Side-chain replacements in a minibinder against a PucR helix-turn-helix domain

The starting design is a helical minibinder of 93 residues, and its target is a PucR C-terminal helix-turn-helix domain-containing protein from Actinomycetes. All structures and outcomes here are computed predictions, and none has been measured.

Target sequence: MPARSALVARIVRPLAEAGGGELLRTATAYLDGGRNLEATARVLFVHPNTVRYRLGRIAVLTGYDLGDPHDADTVHLAIRLGRLAEAGISGTASVARS

Starting design: SEELREQRKEQEREFREALERFDDEEDREYKKEAIEIFREYKKAETVEELKELLARAEKLIKSEEASEEIKGFFGDLITLLNMKIDEIEEAEQ

Predicted starting complex, target first:
Amino acid sequence: MPARSALVARIVRPLAEAGGGELLRTATAYLDGGRNLEATARVLFVHPNTVRYRLGRIAVLTGYDLGDPHDADTVHLAIRLGRLAEAGISGTASVARS
Amino acid sequence: SEELREQRKEQEREFREALERFDDEEDREYKKEAIEIFREYKKAETVEELKELLARAEKLIKSEEASEEIKGFFGDLITLLNMKIDEIEEAEQ
Repeated sequence: MPARSALVARIVRPLAEAGGGELLRTATAYLDGGRNLEATARVLFVHPNTVRYRLGRIAVLTGYDLGDPHDADTVHLAIRLGRLAEAGISGTASVARS
Repeated sequence: SEELREQRKEQEREFREALERFDDEEDREYKKEAIEIFREYKKAETVEELKELLARAEKLIKSEEASEEIKGFFGDLITLLNMKIDEIEEAEQ
């Protein structure tokens, strides 16, 4: 049973489906940007309180608190795995030339 | 609770001020829609009214034509709408 598929489905799917995908965008920007609330708000063009509100919604939907470093690492891993799967990373740039 | 209502009212003021300063001709019609949703939000007294406004804002945030900046205003509207819904539902308990 592929643990990475289960993690992506448990975390990424609820965030992508809720709020028109804004929760996934917010978690992505927050985690990619080093968990900086004000920087996240600036990147998304929203009020910092919108980011706070969404981080709370993320915790309710996933059970992971992004203020906790272990939870943040878990969610960040799931997001990166989902992104890699969508990009088709497995071997497409192979240099199998002779 | 009065703390939630006060926080929401402060965010309302900041939203209005930011939207007034926003002046992008290509987003003019989207700005008009944001203003209209905000006006109706202030008048809305029921969860049902607020959910109708929420659906409108959510549709617009998905627009491929709207700039990221105006989509930010719709994101902030969605937050205000949800805060007001939470207040009403809390008061009905």

Binder helix 4 lies across a target loop containing F45, V46 and H47 and the adjoining helix bearing T50 and Y53. Helix 3 meets target G20 and E22, while helix 1 reaches H47. Each step alters the parent sequence, meaning the best design so far. Replaced positions always belong to the binder.

Step 1 replaces Q with M at position 11 and E with L at position 68. Q11 grazes target N49, while E68 rests on target F45 and forms a salt bridge with R25. The pair is predicted to be beneficial and is carried forward. M11 packs against target H47 and N49, and L68 keeps the F45 contact without the bridge. Nonpolar packing plausibly outweighs an exposed charge pair, though either replacement could be responsible.

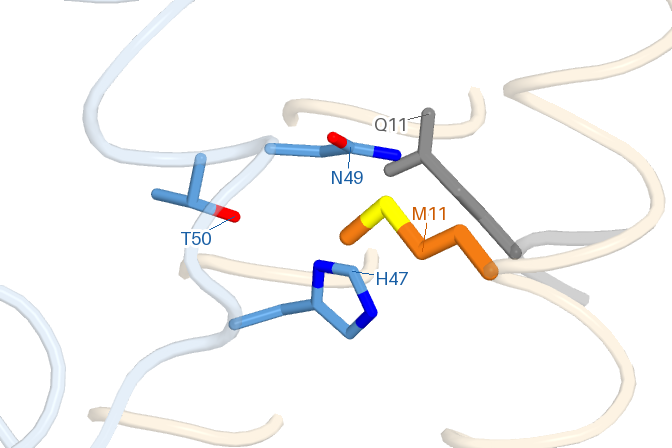
Q to M at position 11 beside target H47, N49 and T50, with the old side chain gray, the new one orange and target residues blue. The close-ups each come from a single predicted structure, whose polar contacts are dashed; some don't hold up in repeat predictions, and the text doesn't count them.

Step 2 changes Q to M at position 7 and G to S at position 75. Q7 brushes target N49, and G75 brushes T50 and R54. The variant scores above the parent sequence and takes its place. M7 lies against target N49, R52 and Y53, with a backbone hydrogen bond to N49. S75 makes only light contact in this model, and binder I61 slips off target E22. The flexible methionine looks the likelier contributor, although serine also suits a helix better than glycine.

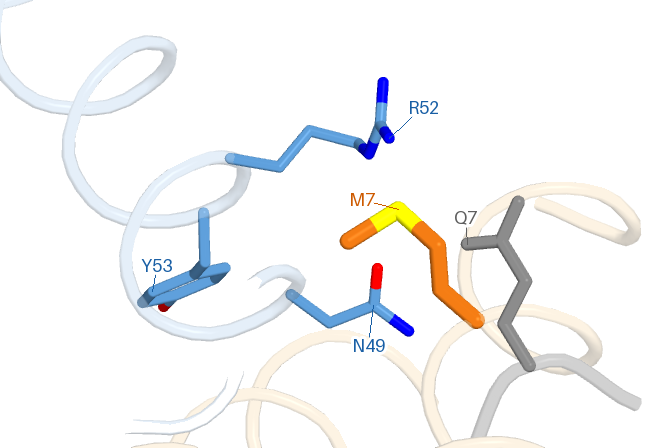
Q to M at position 7, with target N49, R52 and Y53.

In step 3, L becomes A at position 4 and E becomes G at position 14. L4 packs against target Y53, and E14 hydrogen-bonds to target H47. The prediction is deleterious, so the parent sequence stands. Neither small residue keeps a steady contact. Uncovering the tyrosine ring may be costly, and glycine may also loosen helix 1.

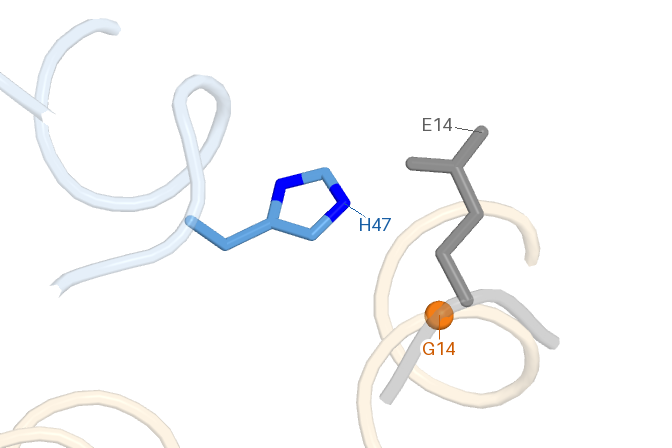
E to G at position 14, with target H47.

Step 4 takes E to S at position 14, the partner of target H47, and N to E at position 82, which leans on target Y53. This combination is predicted to be beneficial and becomes the parent sequence. S14 only skims H47, but E82 retains Y53 and adds a salt bridge to target R57, a likely source of the gain. Binder E10, M11 and E58 pick up contacts with target H47, T50 and G19, respectively, while binder D76 loses its packing on H47 and T79 its hydrogen bond to T50.

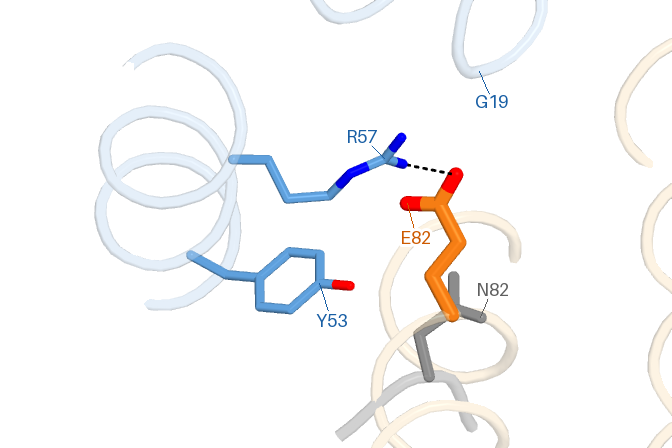
N to E at position 82, with target G19, Y53 and R57.

Step 5 introduces M to R at position 7 and T to M at position 79. M7 sits against target N49 and R52, while T79 contacts target T50 and Y53 and hydrogen-bonds to R54. The result scores far below the parent sequence. R7 scarcely reaches its neighbors, perhaps repelled by target R52. M79 still packs but lacks the hydroxyl that bonded to R54, and binder E10, E58 and E82 lose contacts too.

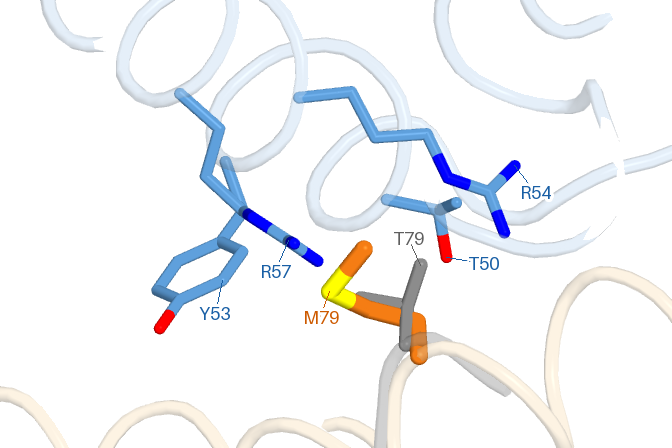
T to M at position 79, with target T50, Y53, R54 and R57.

Step 6 exchanges S for D at position 14, just touching target H47, and E for Q at position 58, against target G19 and G20. The predicted effect is neutral, and the parent sequence is retained. D14 packs against H47 and hydrogen-bonds to it, while Q58 draws back from the glycines. Either these shifts cancel or neither matters much.

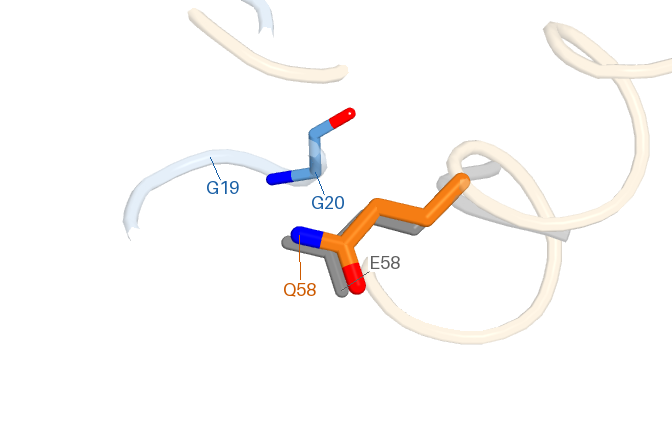
E to Q at position 58, with target G19 and G20.

Step 7 pairs M to T at position 7, the contact for target N49 and R52, with G to I at position 72, which lightly touches target L44, F45 and V46. The variant scores far below the parent sequence. It has no reliably predicted placement, so its contacts cannot be read. Threonine may be too short to stand in for methionine, and isoleucine may crowd the target loop.

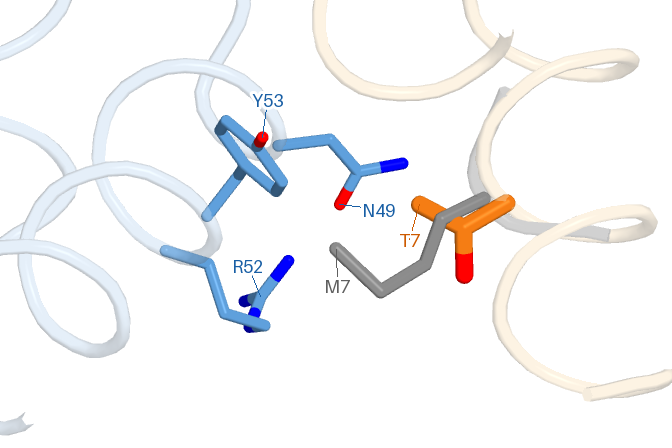
M to T at position 7, overlaid on the parent's pose, with target N49, R52 and Y53.

In step 8, I becomes Y at position 61 and D becomes S at position 86. I61 rests against target E22, and D86 hydrogen-bonds to target Y53. Together they are predicted to be strongly deleterious. Y61 gains hydrogen bonds to target E22 and R25, but S86 lets go of Y53, and binder E10, M11 and E58 lose contacts. The larger ring may displace the binder, or the lost bond to Y53 may matter more than the new ones.

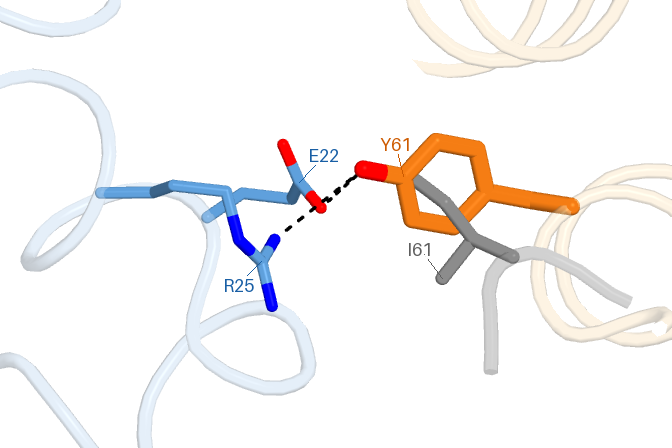
I to Y at position 61, with target E22 and R25.

Step 9 changes M to S at position 7 and M to K at position 11. Between them, these methionines cover target H47, N49, T50 and R52. The design falls far below the parent sequence in score. No dependable pose emerges, probably because a short polar residue and a charged one cannot reproduce the nonpolar face of helix 1.

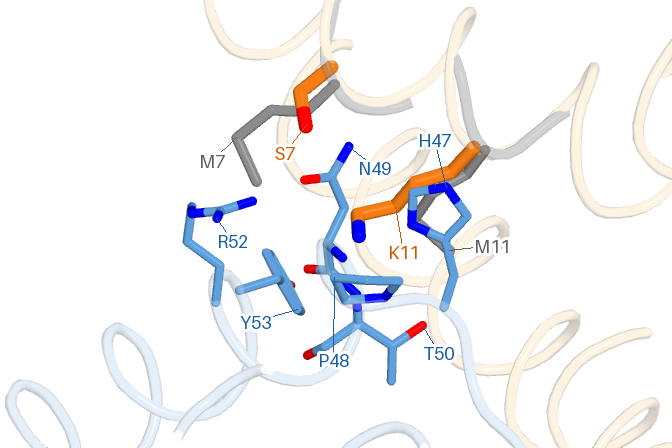
M to S at position 7 and M to K at position 11, overlaid on the parent's pose, with target H47, P48, N49, T50, R52 and Y53.

Step 10 combines L to T at position 4, against target Y53, with G to I at position 72, close to target L44, F45 and V46. A strongly deleterious effect is predicted. T4 leaves Y53, and although I72 packs against F45, binder E10 and E58 lose their hold on target H47, G19 and G20. A branched side chain in place of glycine may wedge the surfaces apart, but the loss at position 4 could also account for the result.

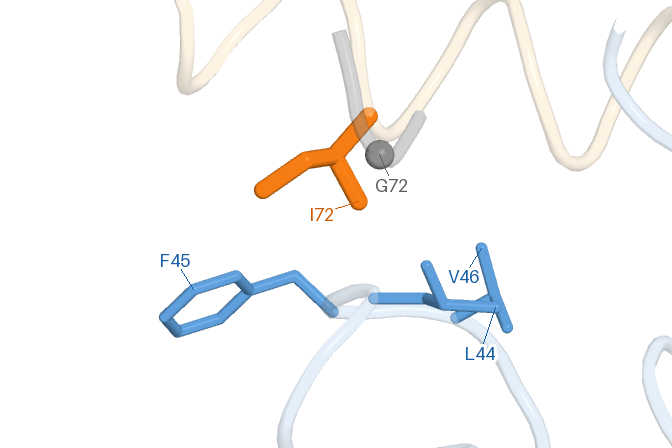
G to I at position 72, with target L44, F45 and V46.

Step 11 replaces M with N at position 7, beside target N49 and R52, and E with Q at position 82, beside target Y53 and R57. This variant scores far below the parent sequence. N7 preserves the backbone hydrogen bond but none of the packing, while Q82 stays on Y53 without the salt bridge. Binder E10 and M11 also lose contacts. Side-chain packing at 7, charge at 82, or both seem to matter.

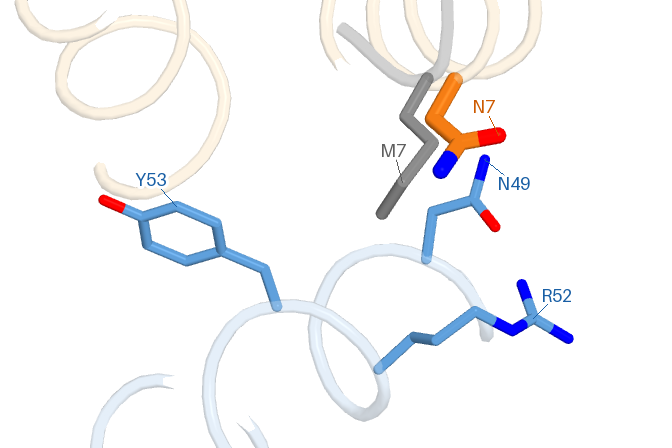
M to N at position 7, with target N49, R52 and Y53.

Step 12 makes the replacements L to I at position 68, which covers target F45, and D to E at position 86, which hydrogen-bonds to target Y53. They are predicted to be neutral and are not adopted. Both interactions survive, suggesting that these sites tolerate a change of shape when the chemistry is conserved.

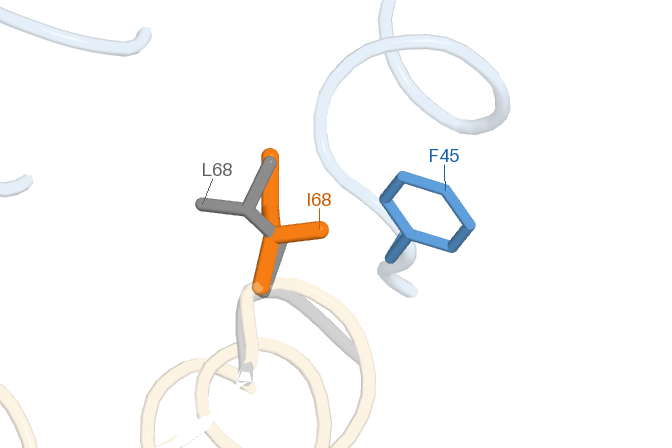
L to I at position 68, with target F45.

In step 13, L becomes N at position 4 and S becomes K at position 75. L4 lies on target Y53, and in the current parent model S75 hydrogen-bonds to target E22 and R54. The pair is predicted to be strongly deleterious. N4 has no stable partner. K75 forms a salt bridge with E22 and touches V46 but loses R54, and contacts shift across the interface. A long, positive side chain may fit poorly beside that arginine, compounding the loss of leucine.

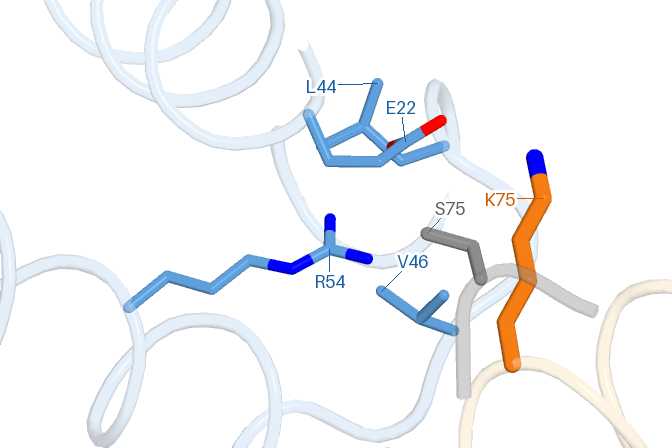
S to K at position 75, with target E22, L44, V46 and R54.

Step 14 changes I to A at position 61, against target E22, and G to A at position 72, next to target L44, F45 and V46. The score drops far below that of the parent sequence. A61 no longer reaches the target, A72 meets F45, and binder E10, M11 and E58 lose contacts. Even a methyl group may be too much at 72, although the missing isoleucine is an equally possible cause.

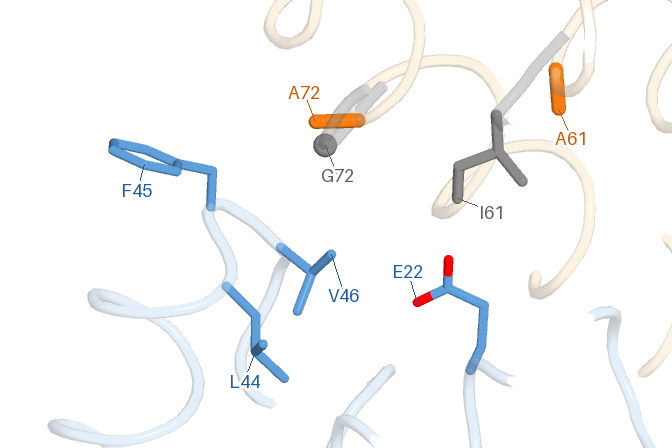
G to A at position 72 and I to A at position 61, with target E22, L44, F45 and V46.

Step 15 takes M to F at position 11 and T to M at position 79. M11 contacts target H47, N49 and T50, and T79 contacts T50, Y53 and R54. The outcome is predicted to be strongly deleterious. The complex cannot be modelled with confidence, so any reason is tentative: a rigid ring and a longer chain may overcrowd the space around T50.

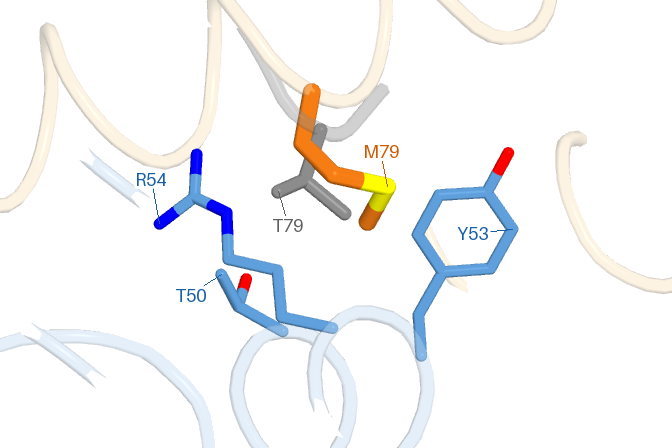
T to M at position 79, with target T50, Y53 and R54.

Step 16 introduces M to Y at position 7, against target N49 and R52, and E to L at position 10, which packs on target H47 and hydrogen-bonds to N49. The variant scores below the parent sequence. Y7 contacts N49 and Y53 and hydrogen-bonds to the N49 backbone, whereas L10 makes no lasting contact. Binder L4 and E82 come off Y53 and M11 off H47, while new contacts form at target G19 and G20. The binder appears to shift, giving up more than it gains.

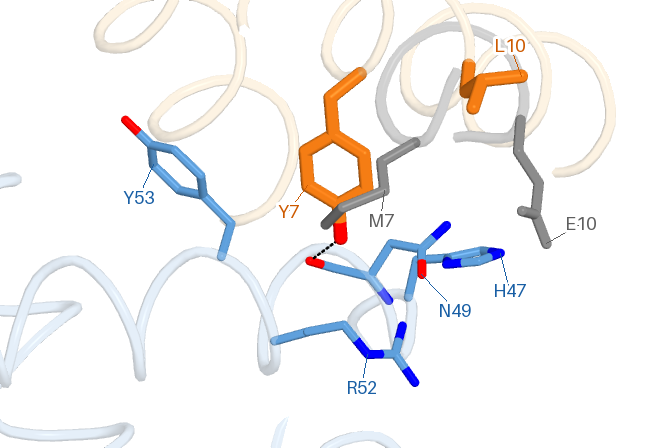
M to Y at position 7 and E to L at position 10, with target H47, N49, R52 and Y53.

The best design overall comes from step 4 and carries M7, M11, S14, L68, S75 and E82. It scores far above the starting design, and its interface is predicted with confidence.

Final design: SEELREMRKEMERSFREALERFDDEEDREYKKEAIEIFREYKKAETVEELKELLARAEKLIKSEEASLEIKGFFSDLITLLEMKIDEIEEAEQ

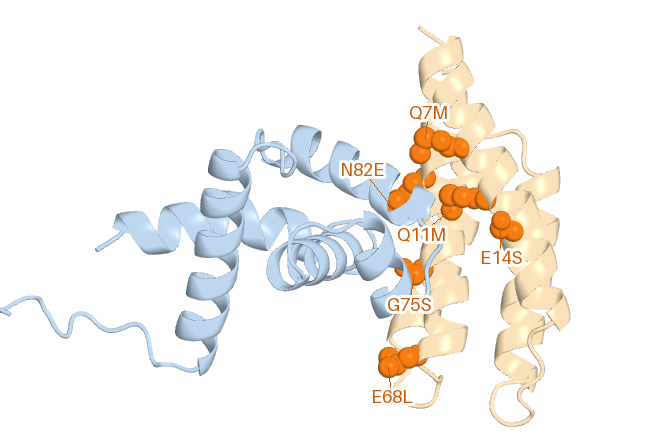
The final complex, with the target pale blue, the binder pale orange and side chains that differ from the start as orange spheres.

Because the replacements come in pairs, the preferences of single positions remain inferences. On helix 1, the predictions favor a nonpolar face, with L4 against target Y53 and flexible methionines at 7 and 11 over target H47, N49, T50 and R52. Binder E10 adds a hydrogen bond to N49, while position 14 accepts serine or aspartate. On helix 3, they favor keeping I61 against target E22.

On helix 4, the predictions favor leucine or isoleucine at 68 for target F45, glycine at 72, and small hydroxyl-bearing residues at 75 and 79 for target R54. Binder D76 anchors to target H47 and T50, and acidic residues at 82 and 86 suit target R57 and Y53. They argue against shortening L4, exchanging the methionines for polar, charged or aromatic residues, or adding bulk at 72, 75 and 79, even where the larger residue makes a new contact of its own.